# Fitting a helical minibinder to precorrin-2 C(20)-methyltransferase

An arginine stands at the end of a strand in Desulfovibrio precorrin-2 C(20)-methyltransferase, offering a binder both a positive charge and a long hydrocarbon stem. Nearby lie a serine-rich turn, a nonpolar surface and a pair of aromatic rings. A 71-residue binder meets this site with two helices. All structures and outcomes here are model predictions, untested by experiment.

Target sequence: MNYGTLYGIGAGPGDPELLTLKAVRILGQVDRIYAARSSKNAHSSSHAIAEPHLKDGVEVSLLPFPMTRDKEALTQAWEDNARTILTDLRQGLNVAFLTLGDPMTYSTFGYLKKTLATIDPNAPVEIVPGVTAFAASAAASGFVLAEEEEHLAVVSGAKGGDHVKKAAEYADSLVVLKAYKQFEEIRSALDQTGFSRDAIVVENCGHPQQRISRDMTEITERPGYFTLILSRKAQGT

Starting binder: DEEEAEEFFDELFRDLEEQLMLIVIVFYVNRRNAGNDPEAQQKAERNFLKSLAKLFQSKAQEIAEFLEEQQ

Structure prediction before any mutation:
Amino acid sequence: MNYGTLYGIGAGPGDPELLTLKAVRILGQVDRIYAARSSKNAHSSSHAIAEPHLKDGVEVSLLPFPMTRDKEALTQAWEDNARTILTDLRQGLNVAFLTLGDPMTYSTFGYLKKTLATIDPNAPVEIVPGVTAFAASAAASGFVLAEEEEHLAVVSGAKGGDHVKKAAEYADSLVVLKAYKQFEEIRSALDQTGFSRDAIVVENCGHPQQRISRDMTEITERPGYFTLILSRKAQGT
Amino acid sequence: DEEEAEEFFDELFRDLEEQLMLIVIVFYVNRRNAGNDPEAQQKAERNFLKSLAKLFQSKAQEIAEFLEEQQ
């Protein structure tokens, strides 16, 4: 029996006009669409629940992904997810794994792809790139990320400012992802490293609630869940 | 505890927002592909509502499981 194909599809930052033509075509052709569902509840027993679907108007099914540091639990969750998808592929179904942004950039698709290859290396996989949140944010704000010989660093702010401090040692331009929870620690790190003067905070890029703040001191409340910072090292006086 | 609860609800609502965005994107694609076909339009709308219902049911179950663990 011929396998169906797994498509890792980037949806871009949220604005449907930033979908690629290839993403739109393949999403209209697949038999099932999955997306990862995350949870801080390490004891959750939730499973991906997929019902038979018609190609017309395919619904989104959720694959559980526990947010835990327990590597055995994570491995098992992704093995379960991969087997759910593999069952579909072995029936000849074409399946999309849909993610915001780009599937090869800070996406759970990488875990799925690796796990599937371990279980069944013959399973066909295709990847459709998407516009990353930081590319869309740069465009919306007019912030030029990097030119000529400049070094661009993309770091996570989920754990505060430590990655900012490390990247500041060598980067000319920074993208700080997940800047909502540890915002004040990230701002402090940007101040200490000379990256705060021209920093731009972009909230909810590609959504109606998009907000661009060019002065970080104007942010007095916790920013939205989808917040990133674009910044550049200050040049001489 | 209070810190554990804050982390749980932060991630729960962050994930809810992400999944809503993906469901809306799929609806956009399905509705675009339906064109002027009333039957295909209705199917796109039903599947959108089914996806929303499943998402909210999933989140409600996560909350119920979390509250049970706090006992």

That arginine is target R37. Each step edits the baseline, the best design so far. Edited residues belong to the binder, and the partners they contact belong to the target.

## Step 1: E18L, K43Q and N47R

In the first helix, E18 rests on target L100 and F226. In the second, K43 touches D56 and N47 touches E59. With these edits, the binder may well bind less avidly than the baseline, according to the prediction.

R47 gains backbone hydrogen bonds to L54 and G57, but L18 loses L100 and Q43 hardly reaches the target. The losses perhaps outweigh the gain.

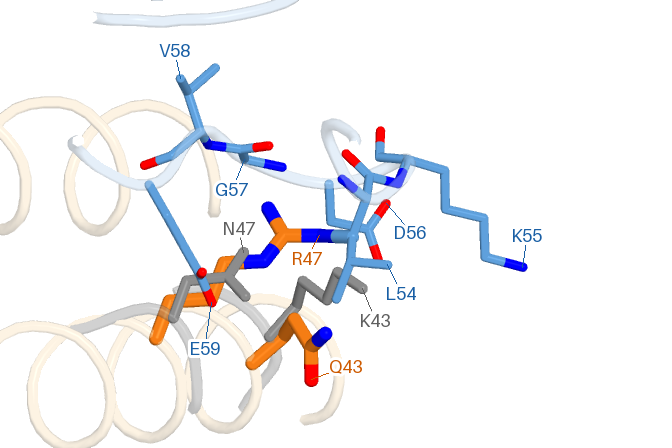
N47R and K43Q beside target L54 through E59, with old side chains gray, new ones orange and target residues blue. Dashes in these pictures mark polar contacts in a single prediction; a bond that most other predictions lack is treated as absent in the text.

## Step 2: M21T and S58L

M21 lies against target L100, H207 and F226, while S58, in the second helix, hydrogen-bonds to R37. Against the baseline, predicted binding is stronger, and both edits are kept.

T21 retains L100 and H207. L58 trades the hydrogen bond for packing against both R37 and L62. Leucine plausibly suits the arginine's greasy stem, though neither edit is tried alone.

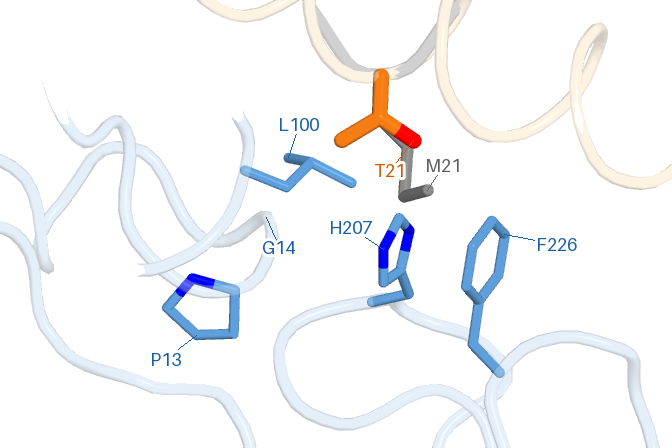
M21T near target L100, H207 and F226.

## Step 3: E11W, E65D and E69S

E11 hydrogen-bonds to target S38 and touches M67, E65 grazes the loop around N41, and E69 forms a salt bridge with K40. The variant shows a predicted loss of affinity.

W11 spreads onto S39 and K40, but S69 lets go of the target and D65 remains marginal. Losing the charge pair may matter, as may binder D15's lost packing on R37 and S38.

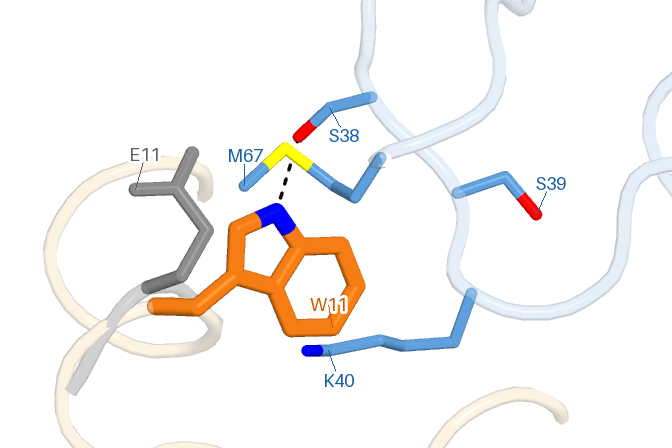
E11W beside target S38, S39, K40 and M67.

## Step 4: N47A and E62D

N47 touches target E59, and E62 pairs with R37. What these edits produce in the model is tighter binding, so they join the baseline.

A47 fits against G57 and E59. D62 keeps the salt bridge, adds packing on S39 and K40, and hydrogen-bonds to the K40 backbone. The shorter acid may let this loop settle closer.

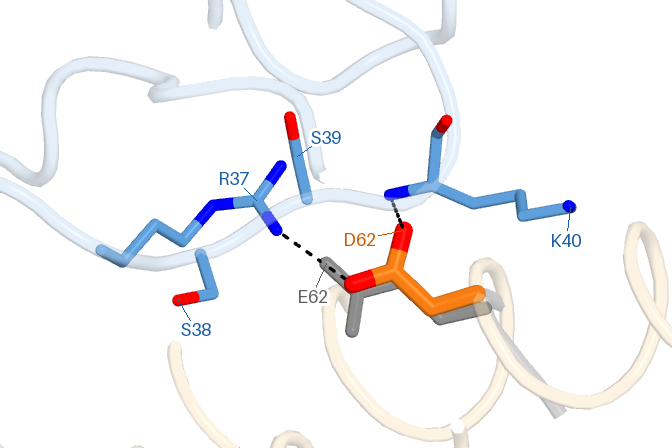
E62D beside target R37 through K40.

## Step 5: E17I and F66L

E17 lies across target Y225 and F226, and F66 leans on K40. This variant probably binds worse, by the calculation.

I17 keeps only F226, and L66 scarcely reaches K40. A flat ring may support the lysine chain better than leucine does.

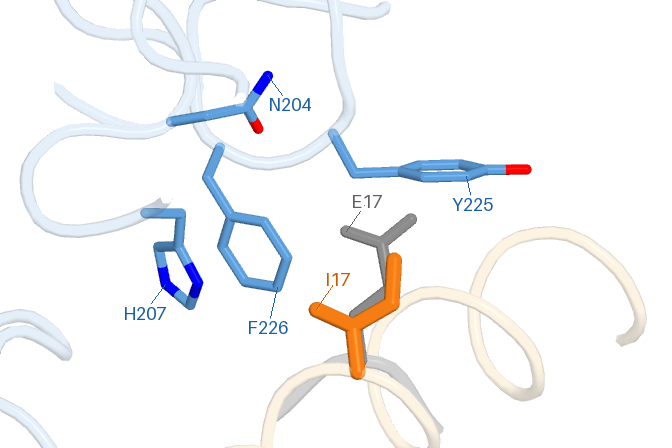
E17I near target Y225 and F226.

## Step 6: R14A and E65D

R14 rests on target Y225, while E65 touches K40 and hydrogen-bonds to N41. The predicted effect of the pair is unfavorable.

A14 still touches Y225, and D65 keeps K40 without the hydrogen bond. Alanine offers the ring much less surface, a possible cost.

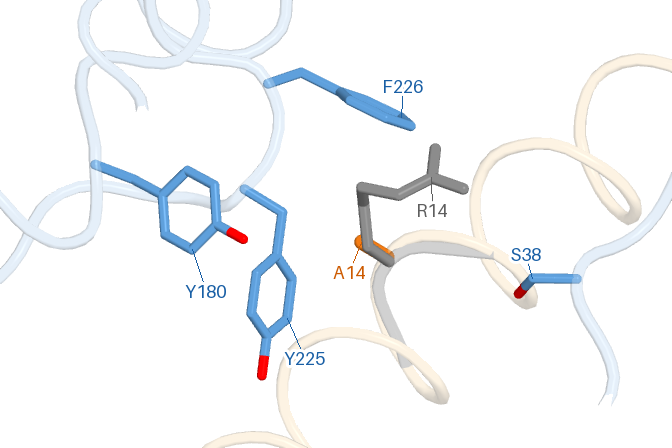
R14A near target Y180 and Y225.

## Step 7: E7A, R14E and F66K

E7 grazes target K181, R14 meets Y225, and F66 meets K40. With these edits, the binder is expected to hold the target less avidly.

E14 gains a salt bridge to K178 and a hydrogen bond to Y180, while A7 stays peripheral. K66 loses contact, perhaps repelled by K40. A new charge pair does not guarantee a better design.

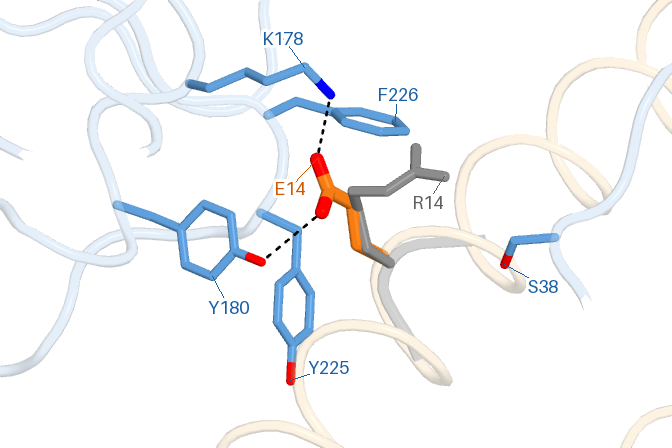
R14E near target K178, Y180 and Y225.

## Step 8: L22M, V26Y and R46E

L22 sits on target L98, T99 and L100, and V26 on I33 and V60. R46 pairs with D56 and hydrogen-bonds to the K55 backbone. Relative to the baseline, computed binding is weaker.

M22 adds A35, and Y26 bonds to the V58 backbone. E46, however, disengages, and binder K50 also loses D56. Placing an acid near that aspartate is a likely liability.

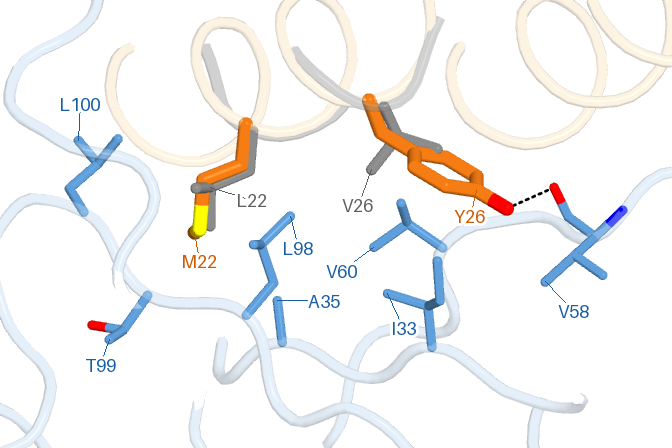
L22M and V26Y against target I33, A35, V58, V60 and L98 through L100.

## Step 9: V26T and K50H

V26 touches target I33 and V60, and K50 forms salt bridges with D56 and E59. Predicted affinity comes out about level, and the baseline stays.

T26 keeps only V60, while H50 hydrogen-bonds to E59. The salt bridges appear dispensable, possibly because water competes for such charges.

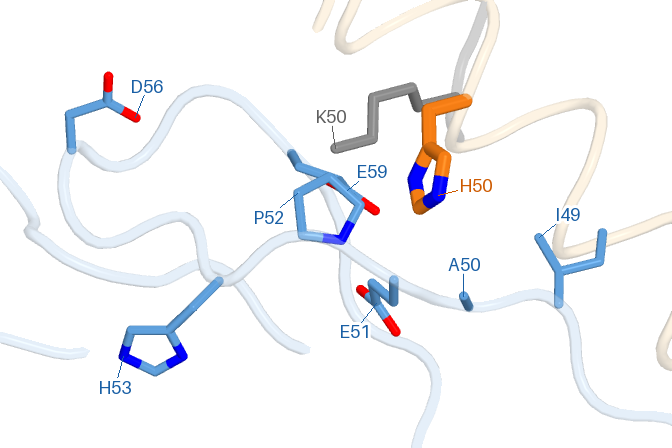
K50H near target D56 and E59.

## Step 10: F13Y, R14K and N33Q

F13 and R14 both rest on target Y225, while N33 skims V24 and G28. What the model gives for these edits is weaker binding.

Y13 and K14 keep Y225, and Q33 settles on G28. Binder V29 slips off V24, but the contacts offer no clear explanation.

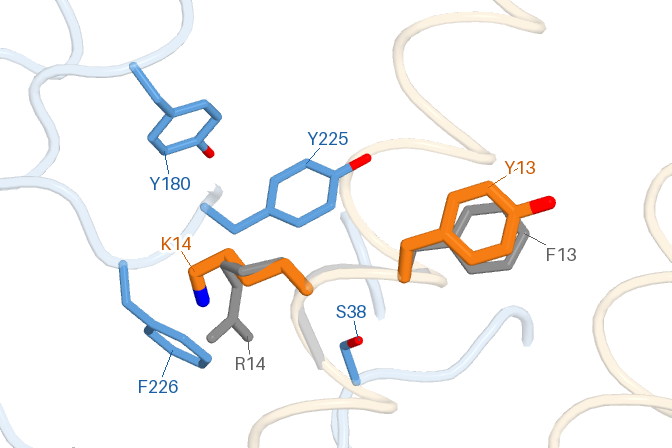
R14K and F13Y around target Y225.

## Step 11: E7N, V29I and F66I

E7 barely reaches target K181, V29 touches V24 and L27, and F66 lies on K40. The variant is predicted to bind worse.

N7 hydrogen-bonds to K181, and I29 exchanges V24 for L19. I66 nearly loses K40, echoing the other replacements of this ring, so position 66 is a reasonable suspect.

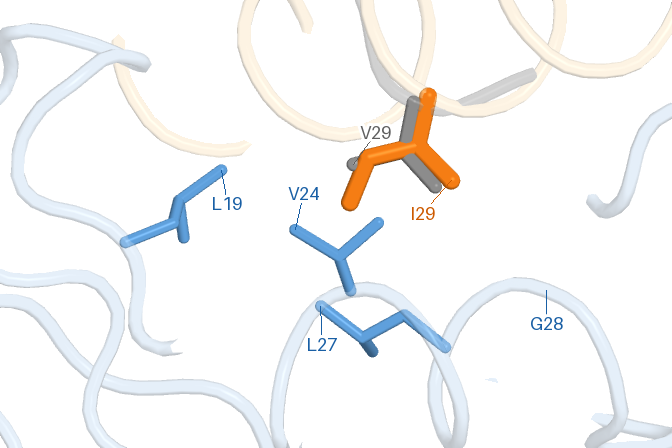
V29I among target L19, V24 and L27.

## Step 12: F13M and E69M

F13 contacts target Y225, and E69 pairs with K40. The computed effect on binding is unfavorable.

M13 preserves the Y225 contact, whereas M69 has no lasting partner. As in step 3, the missing salt bridge is a plausible cause.

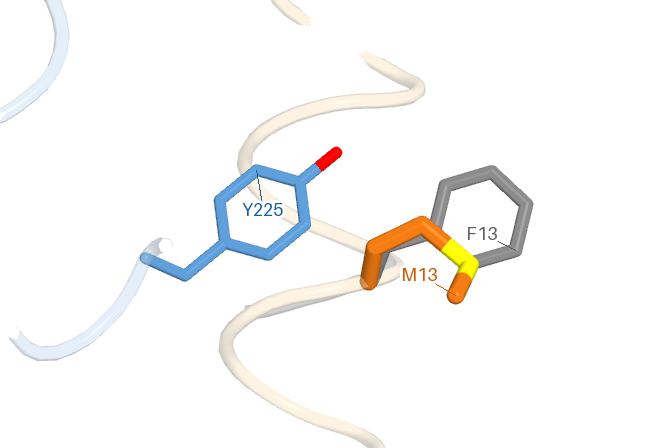
F13M beside target Y225.

## Step 13: E17M, Q19N and K43R

E17 spans target Y225 and F226. Q19 bonds to the A36 backbone and touches R37 and L62, while K43 meets K55, D56 and G57. With these edits, the binder is predicted to bind more avidly, and all three carry forward.

M17 keeps F226, N19 keeps A36 and L62, and R43 keeps K55. The contacts thin out, so they do not explain the gain. Methionine may suit the aromatic surface better than a charged group.

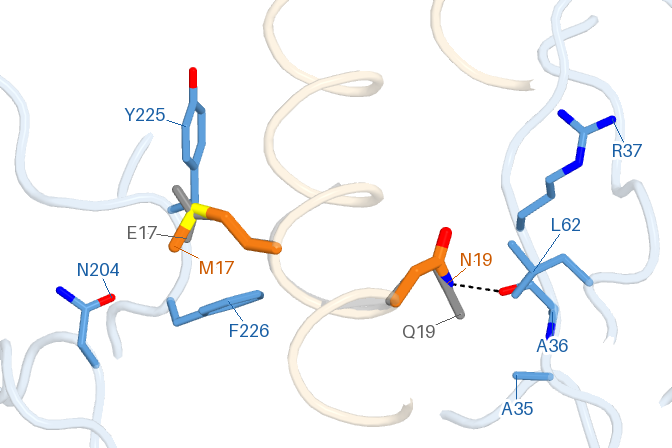
Q19N and E17M near target A36, R37, L62, Y225 and F226.

## Step 14: F8Y and N19Q

F8 packs against target K40 and M67, and N19 holds A36 and L62. Compared with the baseline, modelled binding is weaker.

Q19 regains R37, but Y8 loses M67 and barely meets K40. Binder D62 also loses its backbone bond to K40. Either the added hydroxyl or the longer amide could unsettle this loop.

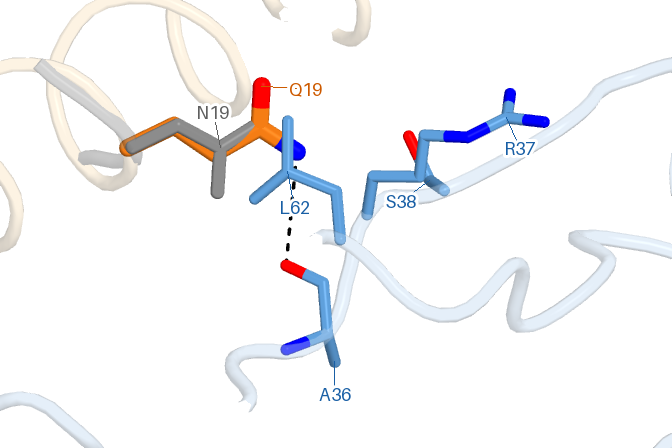
N19Q near target A36, R37 and L62.

## Step 15: R31M, K54R and E65D

R31 has no stable partner, K54 brushes target A48, and E65 touches K40. Predicted affinity is roughly unchanged, and the edits are not kept.

M31 and R54 make no persistent contact, while D65 keeps K40 and bonds to N41. These peripheral positions seem tolerant.

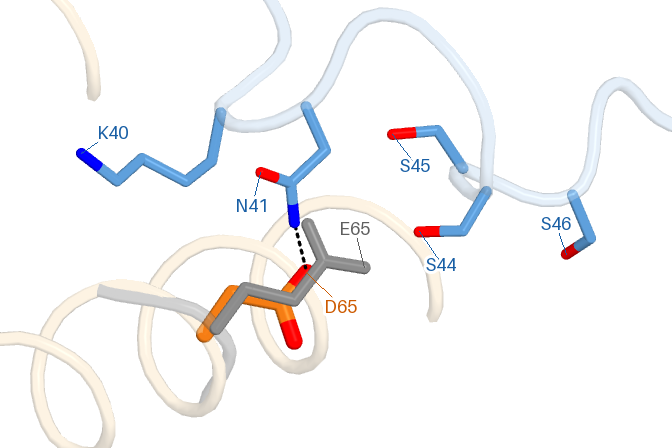
E65D near target K40 and N41.

## Step 16: F13M and E65D

F13 lies on target Y225, and E65 on K40. What this pair produces is essentially unaltered predicted binding, so the baseline stands.

Both contacts survive. Although the baseline has since changed, this tolerance points to E69M as the cost in step 12 and R14A in step 6.

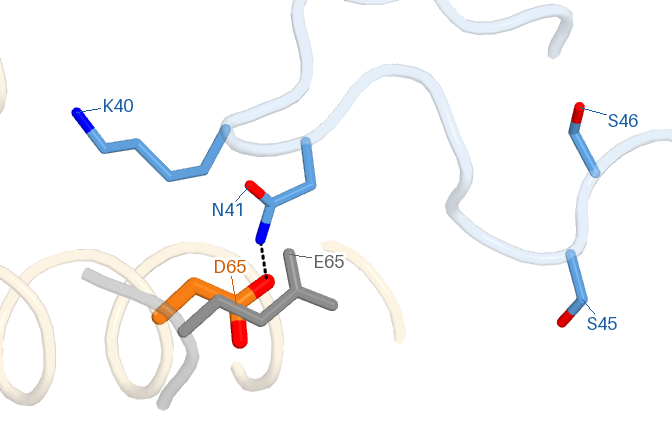
E65D beside target K40, N41, S45 and S46.

## Step 17: E18M, I25N and V26W

E18 touches target L100, I25 nestles against A11, G14 and L19, and V26 meets I33 and V60. The variant probably binds worse, as modelled.

M18 adds F226. N25 bonds to the G14 backbone but abandons A11 and L19. W26 reaches L27 and bonds to the V58 backbone, which binder N30 loses. Polarity at 25 or crowding at 26 could be responsible.

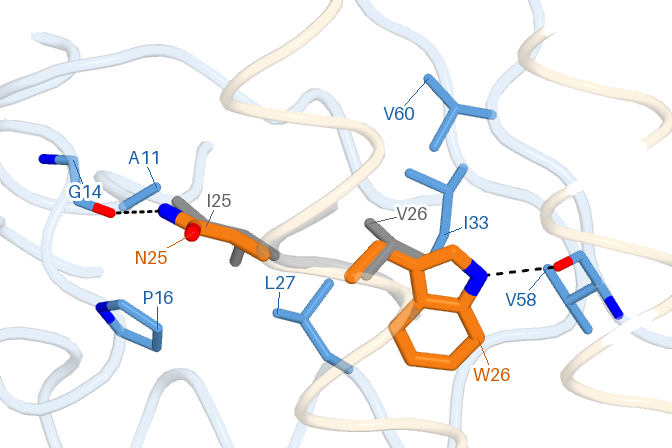
V26W and I25N among target A11, G14, L27, I33, V58 and V60.

## What the target asks of a binder

The best design comes from step 13 and carries E17M, Q19N, M21T, K43R, N47A, S58L and E62D. It is predicted to bind far better than the starting design, with a confidently modelled interface.

Final binder: DEEEAEEFFDELFRDLMENLTLIVIVFYVNRRNAGNDPEAQQRAERAFLKSLAKLFQLKAQDIAEFLEEQQ

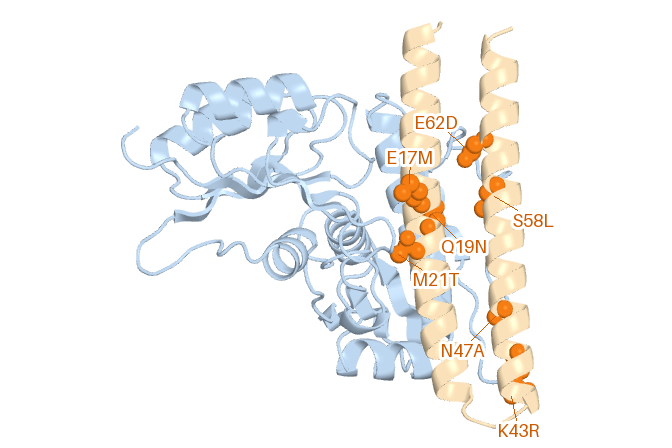
The final complex, with the target pale blue, the binder pale orange and the changed side chains as orange spheres.

The predictions favor a compact, largely nonpolar center on the binder's first helix: L22 on target L98 through L100, I25 on A11 and L19, and valine or threonine at 26 against V60. Binder T21 and N19 fit alongside, the latter bonding to the target backbone. Target Y225 and F226 are served by binder R14, M17 and phenylalanine or methionine at 13.

Around target R37 and K40, the favored binder offers both packing and negative charge: L58 against the arginine, D62 and E69 for salt bridges, and F8 and F66 against the lysine. A small residue at binder position 47 fits beside target G57, while positions 31, 54 and 65 appear forgiving.

The predictions discourage replacing binder R14, F66 or E69, and placing large rings at 11 or 26, a polar group at 25 or an acid at 46. Because the edits come in groups, each of these preferences is an inference, and extra contacts alone are a poor guide to predicted affinity.